Swapping side chains on a minibinder against a MerR family regulator

The starting design is a helical minibinder of 94 residues, modelled against a MerR family transcriptional regulator from Chitinophaga, or possibly one domain of it. Every structure and binding effect described here comes from computation rather than experiment.

Target: MENNDKITVEQCSQYYNIATSFLFDLDDHGLIVLTHEENTAYLDYGQLPLLEKYMRLHYDLLINMEGLEAISHLLKRVQLLHATIRHLGGEIPGY

Starting design: SEAERIRAAANNRNARGFLLIIVFILKELVDELPDSPEVREIKERLDEAEAALERMEDPDEPRSGYSFSDIGNDLAEALEDIDNLEAEEERRSQ

Predicted structure:
């Protein structure tokens, strides 16, 4: 069991100096996934880069949760298309 | 739906920044489609929306009648058109 690959919401809040409510709001909108064990919420370390992107969009660029959802859904769609086409060997930058 | 989220989020505090991000993402989506008159038309509409957003630093968009909400609707329509072209391309590939 890999107990060292996640951090509590409280630890995450202290590290980034952000409200825990922001983390719960992201989870409520499906933008990150928190796991719950005995009244404690955790965030997997692998999601920290994603969290940092949402922090920048929300706090620096003033984009609300609905906007973050739209961006996230569309970016996932682009990523899937790029993986399929790039795997087939097409390289047409910016076209 | 993603189109409904684009329309709803056009009321964002930073509507201009949000809509510019959407334009860039939609350009990535349309670039994955085979070149065609329809694809080129969508690209032109995205370029026009981007240009409009770059001019709209004044929240009092007086007398133009073209608002962030209007651009949000235009981008939602562009996404719907991209969806339709993707469906058409899948049908042709079968």
């Amino acid at each position: 069991m890999e107990n060292n690959d996640k951090i509590t919401v409280e630890q995450c809040s202290q590290y980034y100096n952000i409200a825990t409510s922001f983390l719960f709001d992201l989870d409520d909108h499906g933008l990150i996934v928190l796991t719950h064990e005995e009244n404690t919420a955790y965030l997997d370390y692998g999601q920290l880069p994603l969290l940092e992107k949402y922090m920048r969009l929300h706090y620096d660029l003033l984009i609300n949760m609905e906007g973050l959802e739209a961006i996230s859904h569309l970016l996932k769609r682009v990523q899937l298309l790029h993986a399929t086409i790039r795997h087939l060997g097409g390289e047409i930058p910016g076209y | 739906s993603e189109a409904e989220r684009i329309r709803a989020a056009a009321n964002n505090r930073n509507a201009r920044g949000f809509l510019l991000i959407i334009v860039f993402i939609l350009k990535e989506l349309v670039d994955e489609l085979p070149d065609s008159p329809e694809v080129r038309e969508i690209k032109e509409r995205l370029d026009e929306a981007e240009a409009a957003l770059e001019r709209m630093e004044d929240p009092d968009e007086p007398r133009s009648g073209y608002s962030f909400s209007d651009i949000g609707n235009d981008l939602a329509e562009a996404l719907e058109d991209i969806d339709n072209l993707e469906a058409e391309e899948e049908r042709r590939s079968q």

On the binder's first helix, Glu2 and Arg5 form salt bridges with the target's Arg77 and Glu69. In the following loop, Asn12 and Asn14 hydrogen bond to the target's Asn64 and Leu61. The second helix lays Phe18, Ile21, Ile25 and Leu29 along a largely hydrophobic target surface running from Ile63 to Val78. From the fourth helix, Leu79 touches the target's Leu74, while Asp83 and Glu86 pair with its Arg77. This design is the initial running best.

The first mutant combines E2R, R13K and E86K, and it is expected to reduce affinity sharply. The calculation cannot place it reliably on the target. Binder positions 2 and 86 both offered negative charges to the target's Arg77, so making them positive plausibly causes repulsion. Arg13 only grazed the target's Leu62.

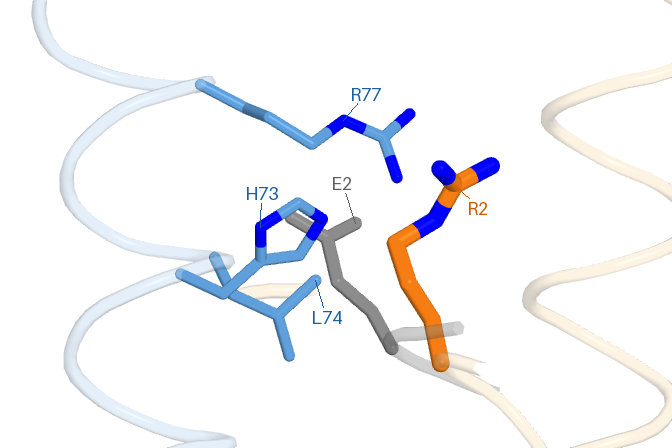
E2R beside the target's His73, Leu74 and Arg77, with the old side chain gray, the new one orange and target residues blue. In every panel, a dashed line is a polar contact in that particular model; the description keeps to bonds found in a majority of the models.

With E2D, R5L and N12D, the predicted effect is strongly positive. The shorter Asp2 gives up the salt bridge to the target's Arg77 and hydrogen bonds to its His73. Leu5 loses the bridge to the target's Glu69 but lies against Glu66, Glu69 and Ala70; even glutamates have nonpolar stems that a leucine can cover. Asp12 keeps a hydrogen bond to the target's Asn64, though the loop makes fewer contacts overall. The gain cannot be assigned to any one swap, and all three enter the new running best.

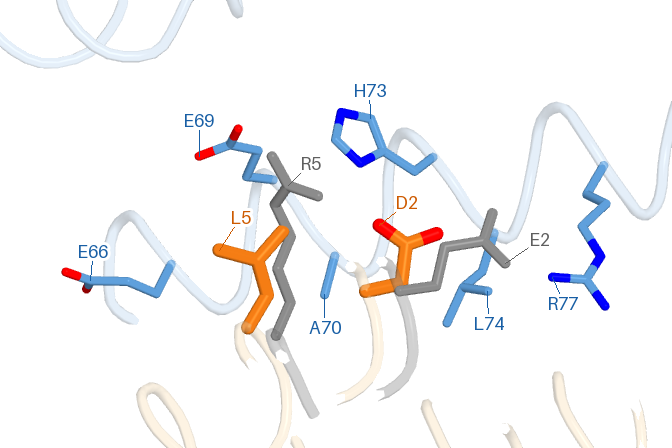
R5L and E2D with the target's Glu66, Glu69, Ala70, His73, Leu74 and Arg77.

A mutant carrying A9H, D12N and L79D ranks far lower. His9 gains a hydrogen bond to the backbone of the target's Glu66, and Asn12 recovers its original contacts. Asp79 trades a hydrophobic contact with the target's Leu74 for a salt bridge to Arg77. The added polar bonds may not repay the cost of putting a charge where a leucine sat, or of the contacts lost by the binder's Asp2, Leu5 and Ala8.

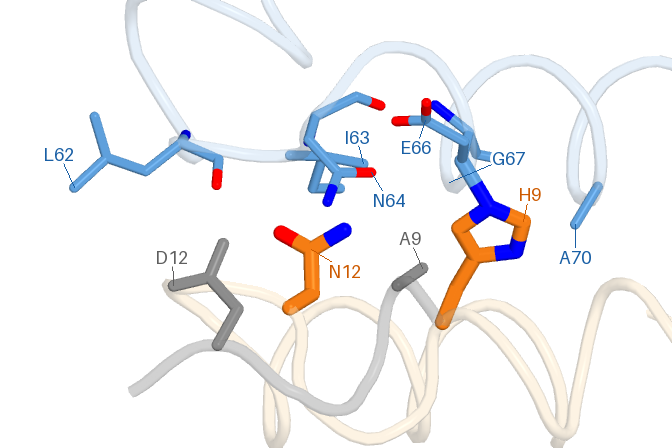
D12N and A9H near the target's Ile63, Asn64, Glu66 and Gly67.

Together, A9I, F18A and E28Q are disfavored by the calculation. The Phe18 ring spanned the target's Ile63, Gly67, Ala70 and Ile71, whereas alanine reaches only Ile63. That lost coverage is the likeliest cause, since Ile9 adds contact with the target's Gly67 and Gln28 still touches its Val78.

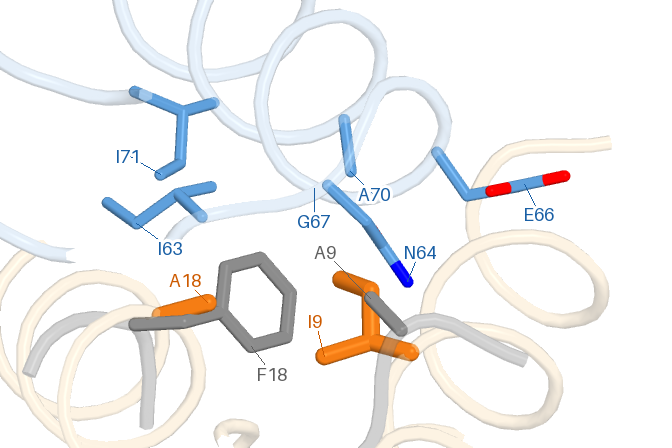
F18A and A9I among the target's Ile63, Glu66, Gly67, Ala70 and Ile71.

The combination of A9V, F24Q and E28R leaves predicted affinity about the same. Val9 reaches the target's Gly67, Gln24 takes over the phenylalanine's contact with its Pro93, and Arg28 adds a salt bridge to its Glu91. An exposed ion pair competes with water, which may be why this one brings no net gain. These swaps are not kept.

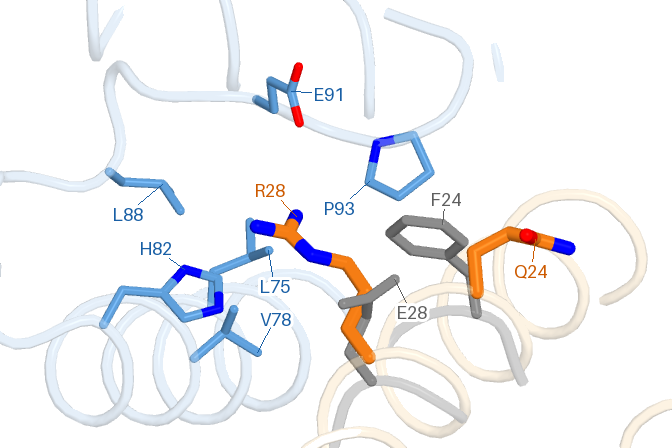
E28R and F24Q with the target's Val78, Glu91 and Pro93.

When A9V comes with I22A and E32R, the mutant ranks lower. Ala22 loses the isoleucine's faint contact with the target's Ile71 and Leu74. Arg32 leaves the target's Leu81 and the hydrogen bond to His82, settling against Val78. Because Val9 also appeared in a neutral mutant, suspicion falls on the other two swaps.

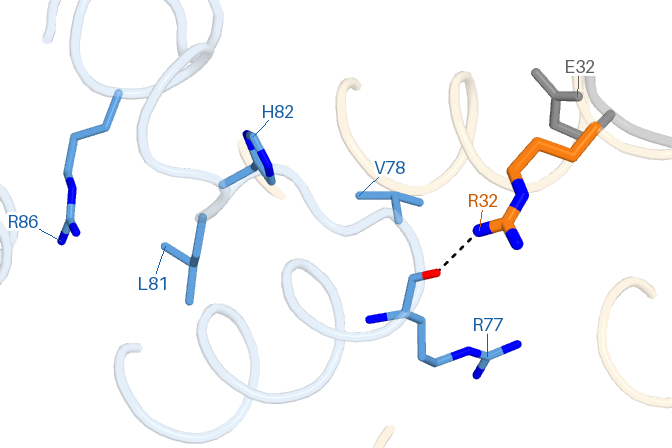
E32R beside the target's Val78, Leu81 and His82.

For A8H, I25L and D83E, the predicted effect is strongly negative. His8 only brushes the target's Glu66, and the binder's Asp2 slips off the target's Leu74. Yet Leu25 meets the same target residues as isoleucine did, and Glu83 keeps the salt bridge to Arg77. The contacts do not account for so large a drop.

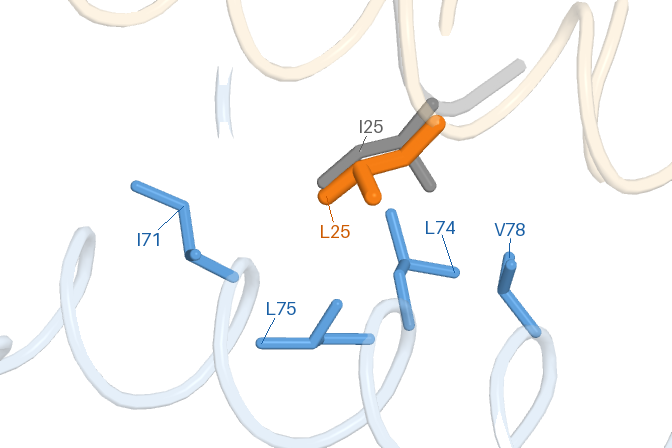
I25L against the target's Ile71, Leu74 and Leu75.

On its own, L5F is expected to reduce affinity greatly. The ring still touches the target's Glu69 and Ala70 but loses Glu66, as does the binder's nearby Ala9. A rigid aromatic side chain seems to fit this spot less well than leucine, so extra hydrophobic bulk is not automatically useful.

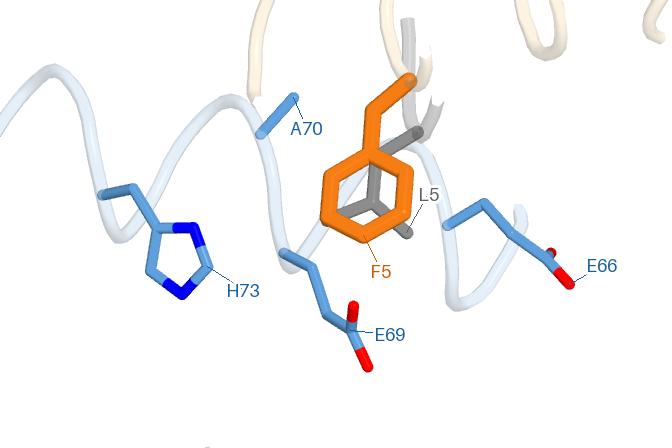
L5F with the target's Glu66, Glu69 and Ala70.

The calculation heavily disfavors I21E. In the running best, Ile21 rests against the target's Ile71 and Ile92, while glutamate only skims Leu61, Ile63 and Ile71. A carboxylate among these nonpolar side chains probably sheds water without finding a partner to compensate.

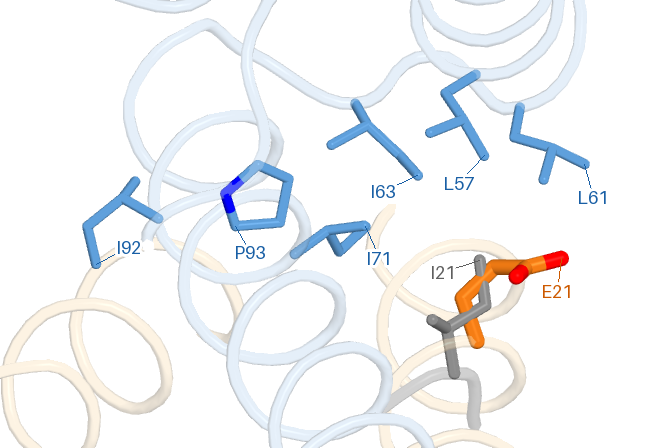
I21E among the target's Leu61, Ile63, Ile71 and Ile92.

Combining I6F, F18L and E28F gives a mutant that ranks far lower and has no dependable bound structure. Leucine may cover less of the target patch that Phe18 occupied around Gly67. New rings at binder positions 6 and 28 might also crowd the interface, but without a trustworthy model these remain guesses.

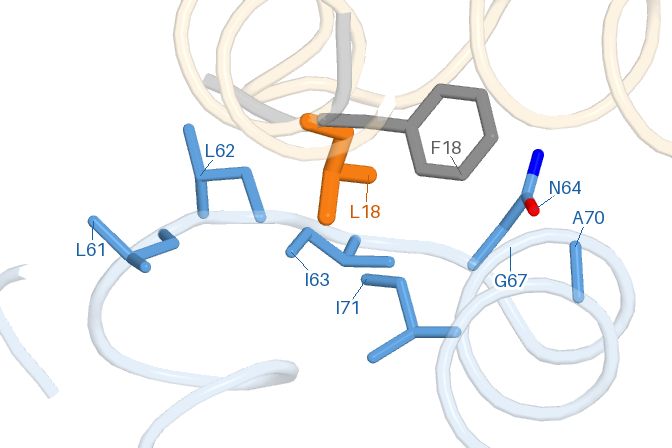
F18L, laid onto the earlier design's pose, near the target's Ile63, Gly67, Ala70 and Ile71.

The swaps N14M, I25N and D83E are expected to reduce affinity severely, and the binding mode is uncertain. Asn25 would bring a polar amide to the target's Ile71, Leu74 and Leu75, a likely mismatch. However, Met14 also changes the loop beside the target's Leu62, and Glu83 has now appeared in two poorly ranked mutants.

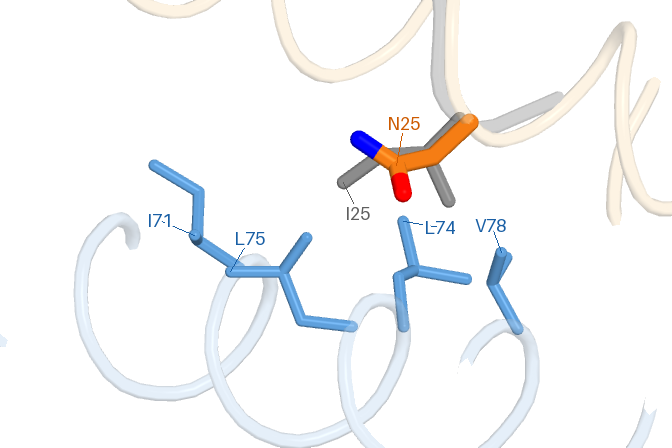
I25N with the target's Ile71, Leu74 and Leu75.

With I25V alone, the ranking is essentially unchanged. Valine loses the target's Ile71 but stays against Leu74 and Leu75. Like isoleucine, it is nonpolar and branches close to the backbone, a shape that may suit this position. The running best keeps Ile25.

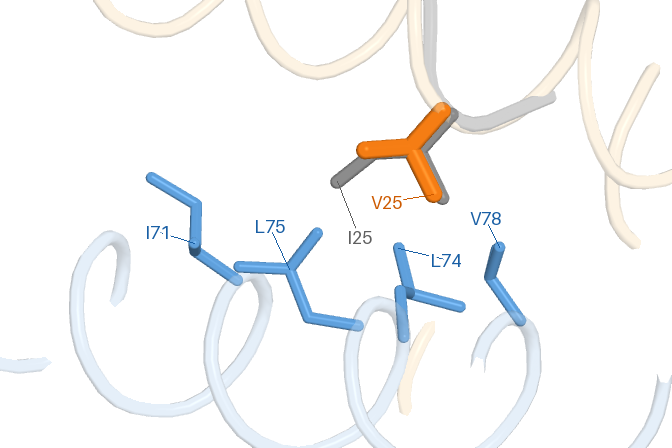
I25V next to the target's Ile71, Leu74 and Leu75.

The predicted effect of L5A, A8V and E32Q is negative. Val8 still touches the target's Glu66, and Gln32 preserves the contacts with its Leu81 and His82. The clearest change is Ala5, which hardly reaches the surface that leucine covered. Taken with L5F, this suggests that binder position 5 prefers an intermediate size.

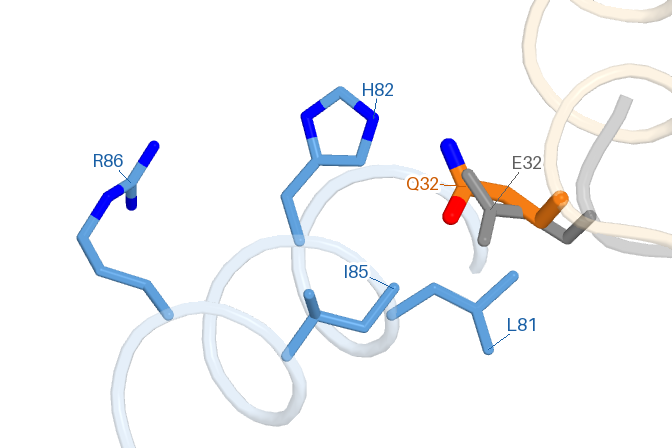
E32Q beside the target's Leu81 and His82.

The single swap D12M ranks lower. Methionine lies against the target's Ile63 and Asn64 but cannot reproduce the aspartate's hydrogen bond to Asn64. A polar partner for that amide appears to be worth more than added nonpolar contact.

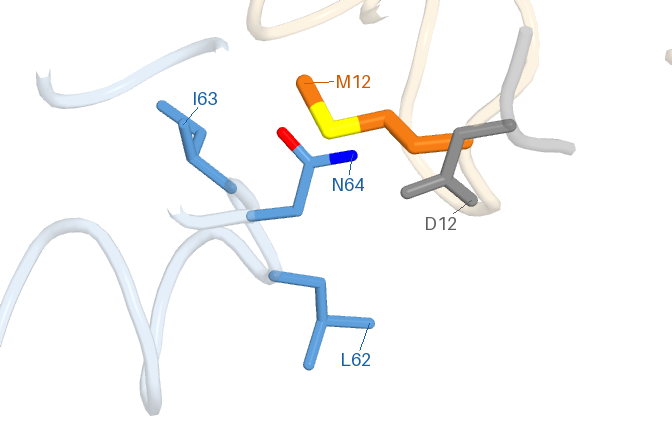
D12M with the target's Leu62, Ile63 and Asn64.

F24M is disfavored by the calculation. Phe24 touched the target's Pro93, and methionine finds no lasting contact. Glutamine kept that contact in an earlier, neutral mutant, so reaching the proline may help without an aromatic ring being required. The evidence is thin, as the neutral I25V mutant lost this contact too.

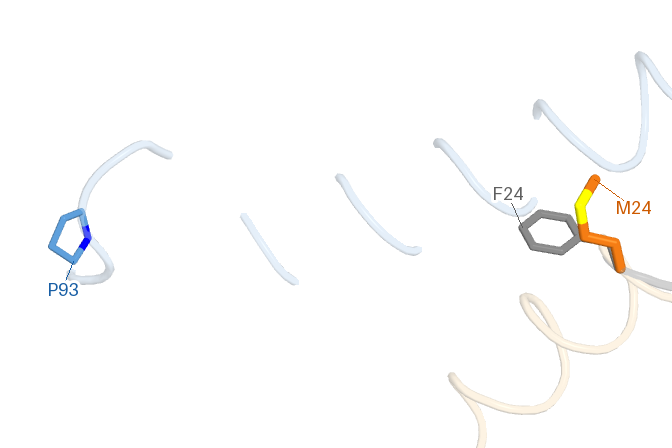
F24M near the target's Pro93.

G17N is expected to enhance affinity. Glycine had no stable contact with the target, whereas Asn17 rests against its Leu61 and hydrogen bonds to that residue's backbone. The binder's Ala9 also gains a backbone hydrogen bond to the target's Asn64. The swap probably helps by adding an anchor at an unused position, and replacing flexible glycine may steady the helix. This mutant becomes the running best.

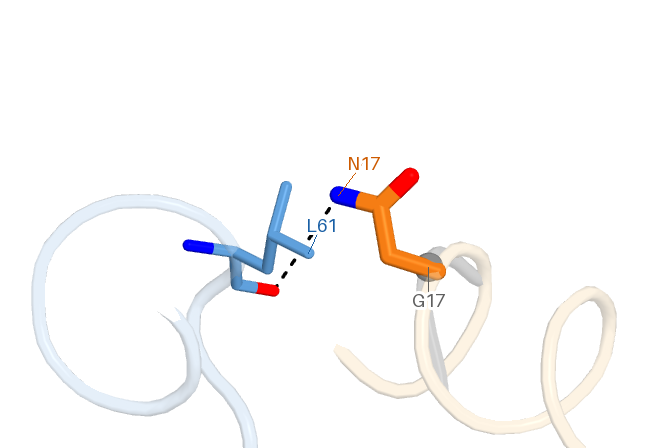
G17N beside the target's Leu61.

Adding E28V makes no appreciable difference to predicted affinity. Valine touches the target's Val78 just as glutamate did, so the charge at this position seems dispensable. The swap is not carried forward.

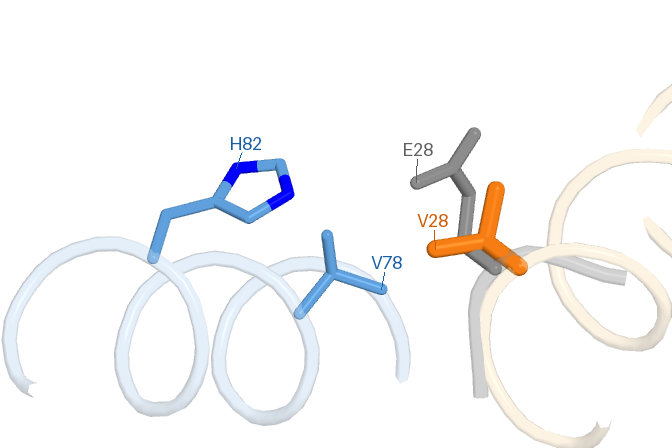
E28V with the target's Val78 and His82.

The best design overall carries E2D, R5L, N12D and G17N. It ranks far higher than the start in predicted affinity, and its interface is modelled with confidence.

Final design: SDAELIRAAANDRNARNFLLIIVFILKELVDELPDSPEVREIKERLDEAEAALERMEDPDEPRSGYSFSDIGNDLAEALEDIDNLEAEEERRSQ

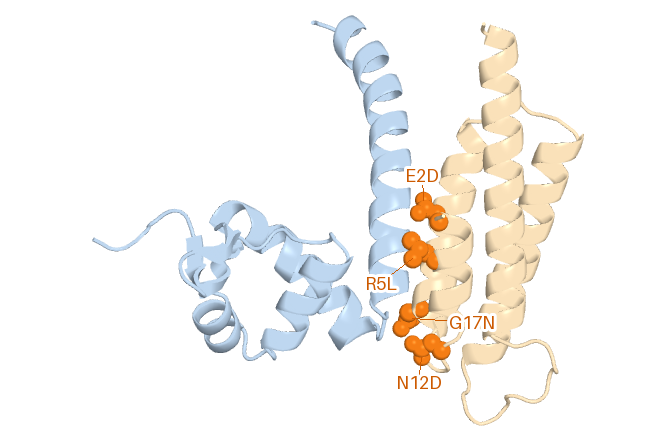
The whole final complex, with the target pale blue, the binder pale orange and the side chains that differ from the start as orange spheres.

Against this target, the predictions favor a hydrophobic center flanked by well-placed polar groups. The center calls for nonpolar side chains at binder position 21 and at position 25, where isoleucine or valine serves, and probably a large ring at 18. Together these cover the target's Ile63, Gly67, Ala70, Ile71, Leu74 and Leu75, with the binder's Leu29 and Leu79 extending the patch. Leucine is the preferred residue among those tried at binder position 5, over the target's Glu66, Glu69 and Ala70.

Around that center, the favored design has short polar side chains: Asp2 for the target's His73, Asp12 for its Asn64 and Asn17 for the backbone of its Leu61. The binder's Asp83 and Glu86 answer the target's Arg77, while position 28 tolerates some variety. The calculations argue against a charge at 21, a ring at 5 and methionine at 12 or 24. Less directly, from combined swaps, they also discourage positive charges facing the target's Arg77, a smaller residue at binder position 18, and polar replacements at 25 or 79.